The starting design was a 64-residue minibinder that took up no reliably defined position on its target, Ala-tRNA(Pro) deacylase. All structures and all gains or losses in binding were computed predictions, and none was checked by experiment.

Target sequence: MTSSLYDRLIADLDAAGAGYRLIDHAPEGRTELVSEMRGNEVSHAAKCLIVMVKIGKKEKRFVLAVVPGDAKLDLQAVKALYGGTYVAFADKERAEELAGSVSGTVLPFSYRPDLELVVDPALLAVPEIYFNAARLDRSMALCTKDYVLVAAPRTERIT

Starting binder sequence: MTRKQRRILRKNRKKYRRLMRKYRIRRSGYASQLSDDELLQAFVQYLEENGGKSPEYFFRQYFN

Co-folded model of the target and the binder:
Amino acid sequence: MTSSLYDRLIADLDAAGAGYRLIDHAPEGRTELVSEMRGNEVSHAAKCLIVMVKIGKKEKRFVLAVVPGDAKLDLQAVKALYGGTYVAFADKERAEELAGSVSGTVLPFSYRPDLELVVDPALLAVPEIYFNAARLDRSMALCTKDYVLVAAPRTERIT
Amino acid sequence: MTRKQRRILRKNRKKYRRLMRKYRIRRSGYASQLSDDELLQAFVQYLEENGGKSPEYFFRQYFN
């Protein structure tokens, strides 16, 4: 049996000696609202969106796009990264399946080979990033340098 | 937005506003992570892919 997504996250970070803090709050997954509860700048929040890119007639790729909480994801930039013919946000059912969690708790980590992690460099410029830690009522502040070491994201301008 | 996408938006703006009002009370799921501009862009791209058909299905996918 696989551990819960939250347990997997904590185990991976602890094994790497990563610097993080846990923050408990009332259940909330909306980036702007939960940033108020946590007391962080919205621009320091990791907004995690799952995007589908079609390549040619039959190939689909799924991307976990991570951007600052106050930024708008540039879907055309994501499409261009893959030479795609079509791009859209993944529907709710597929996004939750790929993320392994409900919306609002999608981590800025991918544990699947069929979900590529792409992070906007603007988010990586802040000293720590904030996100819901696979739960609506618990968030994490994670040292950005440690995030990069553990998650090993592809870094691309997607805003 | 491309020129084609702006045309799709013009043809569907009233319907988008009606559907946004209908589904905003149910605000949940994936839609809670999208700004209003991002949701509008996603709607227009959905219609472009589907030849302008089934606009309410888009909302059902994002809000339920």

Each trial made replacements in the incumbent, the best binder to that point, and was compared with it.

Trial 1 changed glutamine 45 to leucine and tyrosine 46 to phenylalanine, both in binder helix 2, and predicted binding was far stronger. The binder now had a defined position, with Leu45 against target Leu75 and Gln76 and Phe46 grazing target Tyr86. Covering a target leucine with a nonpolar side chain plausibly helped, although neither replacement was tested alone. Both were kept.

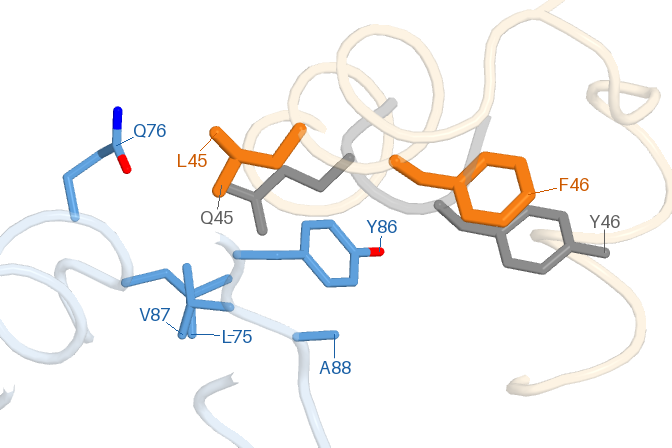
Glutamine 45 to leucine and tyrosine 46 to phenylalanine near target Leu75, Gln76 and Tyr86, with old side chains gray, new ones orange and target residues blue. In every panel, a dashed line is a polar contact in that particular model; a bond that most other predictions lack is treated as absent in the text.

Trial 2 changed leucine 34 to phenylalanine, glycine 52 to isoleucine and glutamine 61 to glutamate, and outperformed the incumbent in silico. Loop residue 34 still lay against target Leu49 and Phe89, a nonpolar patch that an aromatic ring may cover more fully. Binder position 52 made no lasting contact, and position 61 still brushed target Asp91 but no longer Lys92. Elsewhere, binder Gln33 and Glu38 gained packing against target Leu49 and Leu73, respectively, and binder Glu49 formed a salt bridge with target Lys54, while binder Tyr30 lost its packing against target Ala90. All three replacements were carried forward.

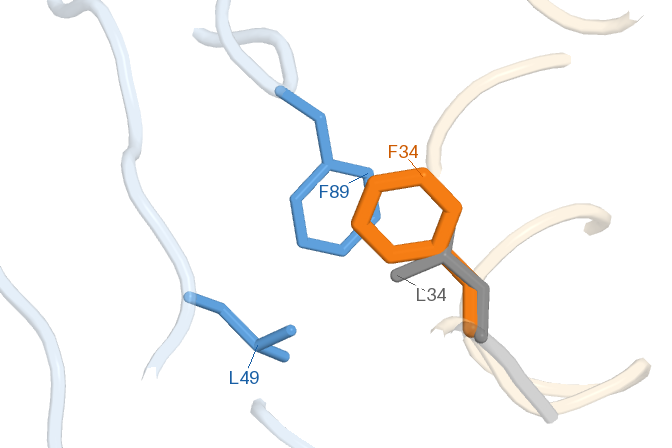
Leucine 34 to phenylalanine beside target Leu49 and Phe89.

In trial 3, changing serine 28 to glutamate, aspartate 37 to glutamate and valine 44 to alanine was predicted to diminish binding. Of these positions, only 37, in helix 2, steadily contacted the target. It stayed against target Lys72 but lost their salt bridge, perhaps because the longer side chain misplaced the charge. Binder Gln41 also traded a hydrogen bond to the backbone of target Leu73 for one to Asp74. The incumbent stood.

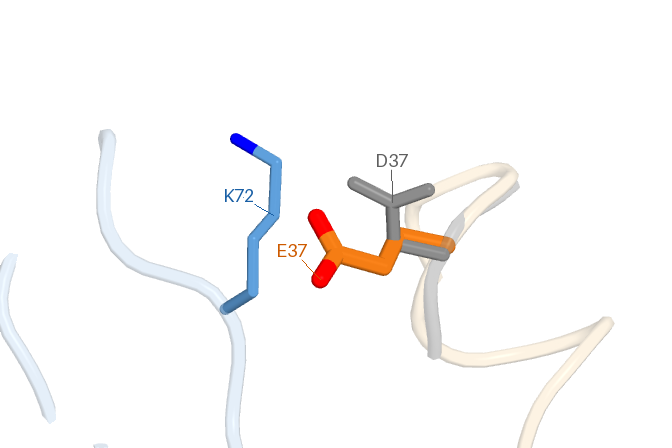
Aspartate 37 to glutamate beside target Lys72.

Trial 4 changed glutamate 38 to tryptophan, glutamine 41 to isoleucine and phenylalanine 46 to isoleucine, all in helix 2. Predicted binding was far weaker, and the variant, which could not be placed reliably, was dropped. Binder Glu38 had paired with target Lys47 and hydrogen-bonded to the backbone of Leu73, while binder Gln41 had bonded to the target backbone at Leu73 and Leu75. The hydrophobic replacements probably could not sustain this polar network.

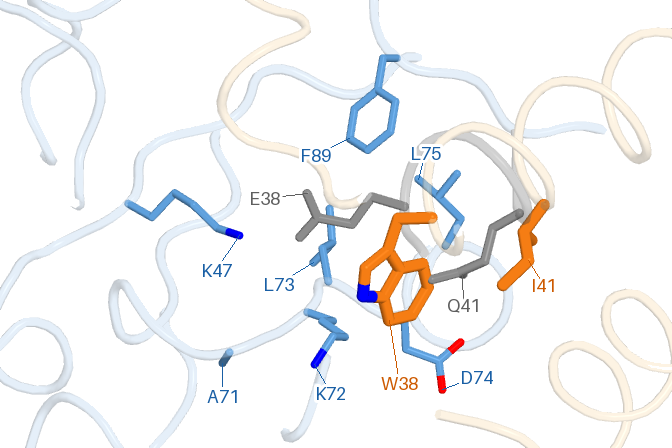
Glutamate 38 to tryptophan and glutamine 41 to isoleucine, overlaid on the incumbent's pose near target Lys47, Leu73 and Leu75.

In trial 5, changing lysine 14 to arginine, aspartate 36 to glutamate and phenylalanine 46 to tryptophan was predicted to boost binding. Binder positions 14 and 36, in helices 1 and 2, had no persistent target contact before or after, and Trp46 only skimmed target Tyr86, as phenylalanine had. The contacts did not explain the gain. This variant became the incumbent.

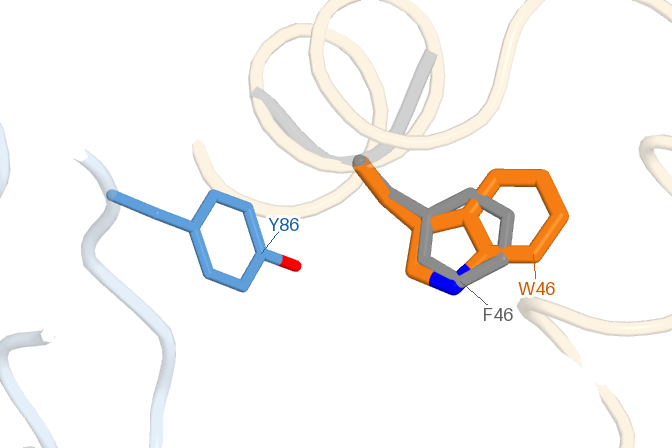
Phenylalanine 46 to tryptophan beside target Tyr86.

Trial 6 changed aspartate 37 to glutamate, tryptophan 46 to phenylalanine and serine 54 to leucine, and greatly underperformed in silico. Binder position 37 still met target Lys72, position 46 still grazed target Tyr86, and loop position 54 remained unengaged. Farther away, binder Met1 lost its packing and backbone hydrogen bond with target Asp74, and binder Gln5 left target Gln76. These losses may have contributed, but contacts at the replaced positions did not explain so large a decline. The variant was rejected.

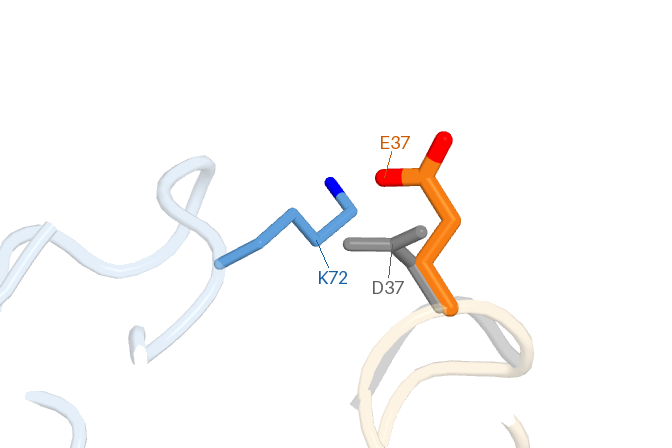
Aspartate 37 to glutamate next to target Lys72.

Trial 7 changed glutamine 5 to glutamate, leucine 45 to phenylalanine and glutamate 49 to histidine. Predicted binding was weaker, and the incumbent was retained. Binder Phe45 kept leucine's contacts with target Leu75 and Val87 and also reached Gln76, Lys79 and Tyr86. However, binder His49 offered target Lys54 a hydrogen bond in place of a salt bridge, and binder residues 1 and 5 disengaged from target Asp74 and Gln76. The wider reach of the ring apparently did not offset these losses.

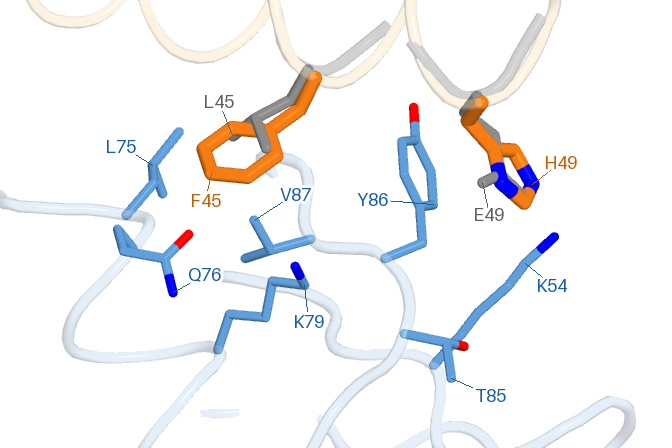
Leucine 45 to phenylalanine and glutamate 49 to histidine near target Lys54, Leu75, Tyr86 and Val87.

In trial 8, changing phenylalanine 34 to aspartate, aspartate 37 to glutamate and glutamine 41 to proline was predicted to diminish binding sharply. No dependable binding position emerged, and the variant was discarded. Binder Asp34 put a charge where a ring had covered target Leu49 and Phe89. Proline could not reproduce glutamine's hydrogen bonds to the target backbone and may also have distorted helix 2.

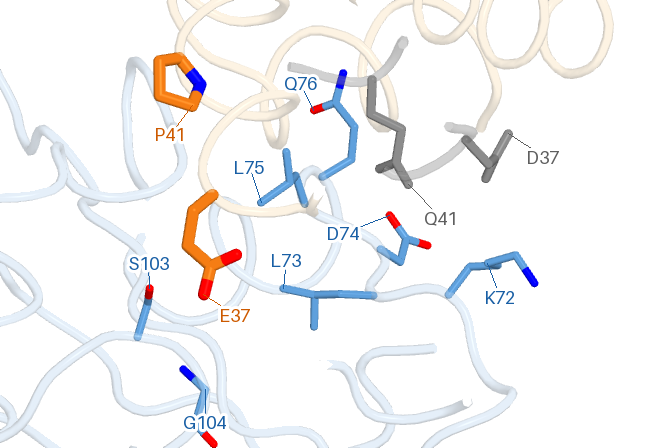
Glutamine 41 to proline and aspartate 37 to glutamate, overlaid on the incumbent's pose near target Lys72, Leu73 and Leu75.

Trial 9 changed alanine 42 to glycine, glutamate 49 to histidine and tyrosine 62 to threonine, and predicted binding was much weaker. Target Phe89 lost packing from binder Ala42 in helix 2 and Tyr62 in helix 3, along with the tyrosine's hydrogen bond to its backbone. Binder Gly42 merely brushed target Leu75, and binder Thr62 had no stable partner. The salt bridge to target Lys54 also disappeared, as did the contacts of binder Met1 and Gln5. A new salt bridge from binder Arg26 to target Asp91 and a hydrogen bond from binder Arg27 to the target Phe89 backbone seemingly could not compensate. The incumbent remained.

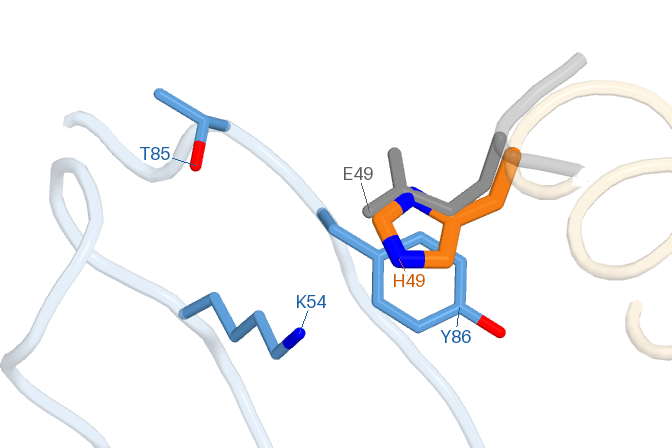
Glutamate 49 to histidine near target Lys54, Thr85 and Tyr86.

Trial 10 changed tyrosine 30 to lysine, phenylalanine 34 to alanine and tyrosine 62 to phenylalanine. The variant underperformed severely in silico, lacked a well-defined placement and was set aside. Binder loop residue Tyr30 had hydrogen-bonded to the backbone of target Ala90 and rested against Asp91, Lys92, Ala95 and Ser103. Removing the rings at binder positions 30 and 34 and the hydroxyl at 62 probably cost both buried surface and hydrogen bonding.

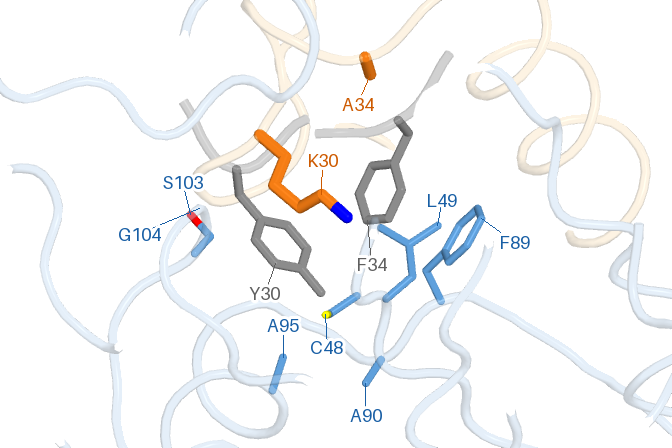
Tyrosine 30 to lysine and phenylalanine 34 to alanine, overlaid on the incumbent's pose near target Leu49, Phe89 and Ala90.

In trial 11, changing tryptophan 46 to arginine and glutamate 49 to leucine gave weaker predicted binding. Binder Arg46 gained a hydrogen bond to target Tyr86, and binder Leu49 still leaned on that residue, but the salt bridge to target Lys54 was gone. Binder Met1 also lost its packing against target Asp74. As with histidine earlier, the result suggested that a negative charge was useful at binder position 49. Neither replacement was kept.

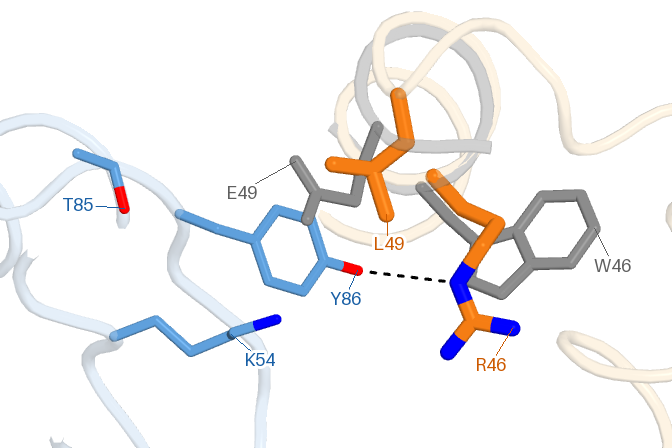
Glutamate 49 to leucine and tryptophan 46 to arginine near target Lys54 and Tyr86.

Trial 12 changed arginine 24 to glycine, aspartate 37 to glutamate and leucine 45 to tyrosine, which was predicted to diminish binding greatly. Binder Tyr45 hydrogen-bonded to target Gln76 and lay against Lys79 and Val87, but gave up leucine's contact with target Leu75. Binder Glu61 also came near the like charge of target Asp91, and binder Met1 lost packing against target Asp74. Any of these shifts may have mattered, as might added flexibility at binder loop position 24, which had no steady partner on the target. The incumbent was unchanged.

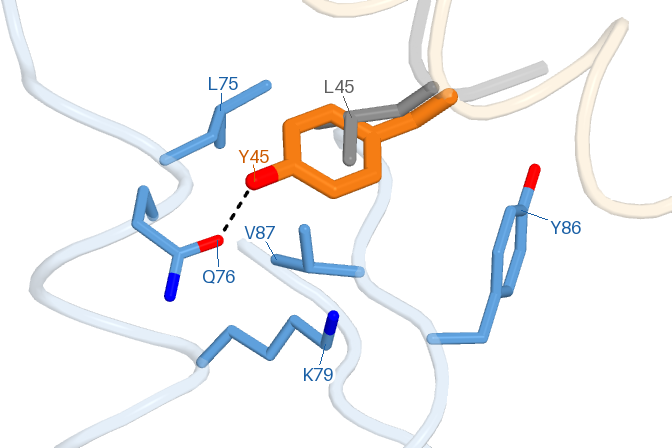
Leucine 45 to tyrosine near target Leu75, Gln76, Lys79 and Val87.

Trial 13 changed phenylalanine 34 to leucine, aspartate 37 to serine and leucine 45 to aspartate. Predicted binding was far weaker, with no reliable placement, and the variant was rejected. Leucine at binder position 34 had been compatible with a defined pose in trial 1. A likelier cause was therefore the charge of Asp45 facing nonpolar target Leu75 and Val87, perhaps compounded by the loss of an acid beside target Lys72.

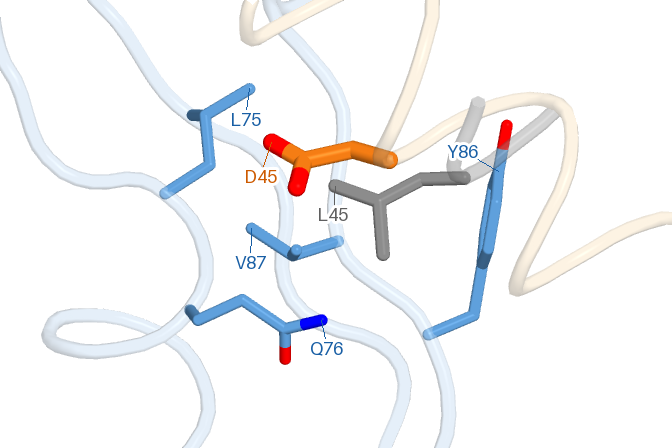
Leucine 45 to aspartate, overlaid on the incumbent's pose near target Leu75 and Val87.

Trial 14 changed glutamine 33 to leucine, serine 35 to alanine and glutamine 41 to serine, and underperformed by a wide margin in silico. The binder's position became uncertain, and the incumbent was kept. In the binder loop, Gln33 had rested on target Leu49, whereas Ser35 had only lightly touched target Lys72. Binder Ser41 was probably too short to reach the target backbone as glutamine had, although its effect was not isolated.

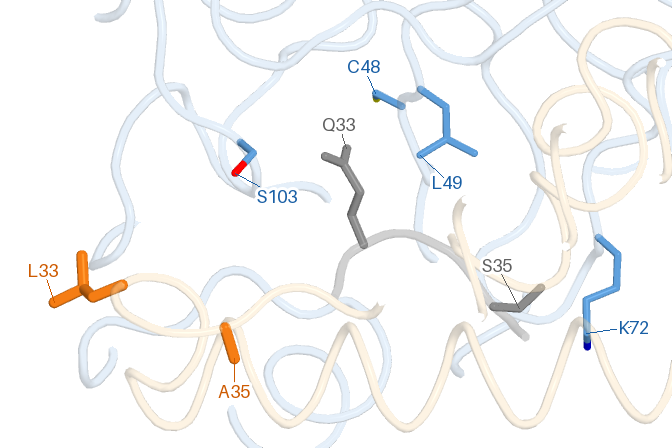
Glutamine 33 to leucine and serine 35 to alanine, overlaid on the incumbent's pose near target Leu49 and Lys72.

In trial 15, changing leucine 45 to phenylalanine, asparagine 50 to tyrosine and tyrosine 62 to histidine was predicted to diminish binding. Binder Phe45 added contact with target Gln76, and binder Tyr50 reached target Tyr86. Binder His62, however, lay against target Asp91 instead of holding Phe89, and binder Met1 and Gln5 lost their contacts. The added aromatic packing appeared to be worth less than what was given up, and the variant was not adopted.

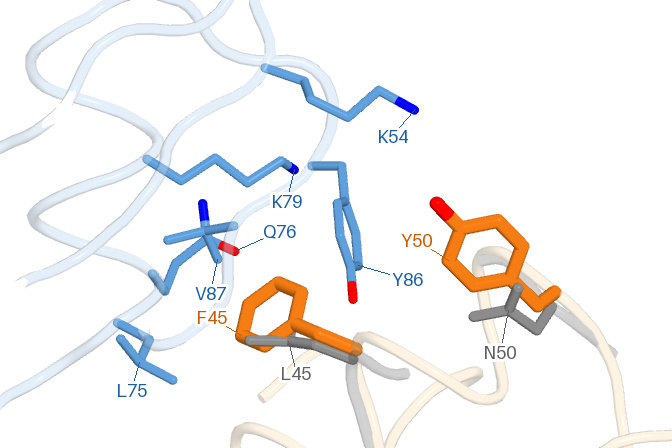
Leucine 45 to phenylalanine and asparagine 50 to tyrosine near target Leu75, Gln76, Tyr86 and Val87.

Trial 16 changed tyrosine 30 to glutamate, glutamate 38 to arginine and glutamine 41 to tyrosine. Predicted binding was much weaker, and the variant, with no settled position, was discarded. In the incumbent's arrangement, binder Arg38 would have faced target Lys47, and binder Glu30 would have neighboured target Asp91. Repulsion between these like charges, together with the loss of glutamine's hydrogen bonds, offered a plausible explanation.

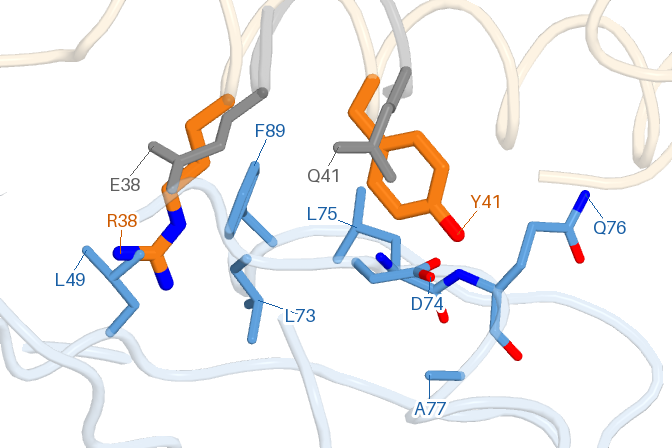
Glutamate 38 to arginine and glutamine 41 to tyrosine, overlaid on the incumbent's pose near target Leu73, Leu75 and Phe89.

The best design overall came from trial 5. It had a confidently modelled interface and far stronger predicted binding than the starting binder, from which it differed by Arg14, Phe34, Glu36, Leu45, Trp46, Ile52 and Glu61.

Final binder sequence: MTRKQRRILRKNRRKYRRLMRKYRIRRSGYASQFSEDELLQAFVLWLEENGIKSPEYFFREYFN

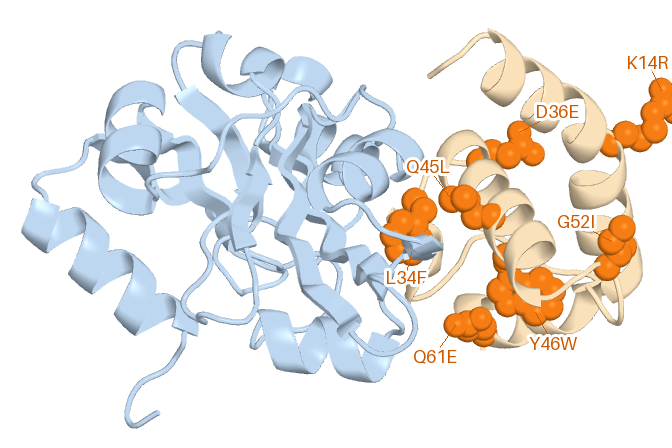
The whole final complex, with the target pale blue, the binder pale orange and side chains that differ from the start as orange spheres.

Because replacements were always made in groups, preferences at single positions remained inferences. The predictions favored nonpolar cover for the target's hydrophobic side chains: binder Leu45 on target Leu75 and Val87, binder Phe34 on target Leu49 and Phe89, and binder Ala42 on that same Phe89. They also favored side chains able to hydrogen-bond to the target backbone, namely binder Gln41 at target Leu73 and Leu75, and binder Tyr30 and Tyr62, which combined ring packing with bonds to target Ala90 and Phe89, respectively. Acidic binder residues suited the target's lysines, with Glu38 opposite Lys47, Glu49 opposite Lys54 and the shorter Asp37 beside Lys72. Tryptophan was retained at binder position 46, though its contacts revealed no clear role.

The predictions disfavored variants that put charge on the nonpolar patches, removed or reversed those acids, lengthened binder Asp37, replaced binder Gln41 or stripped away the rings around target Phe89. Aromatic residues at binder position 45 reached more of the target than leucine did, yet appeared only in variants with weaker predicted binding, suggesting that well-matched chemistry counted for more than wider contact.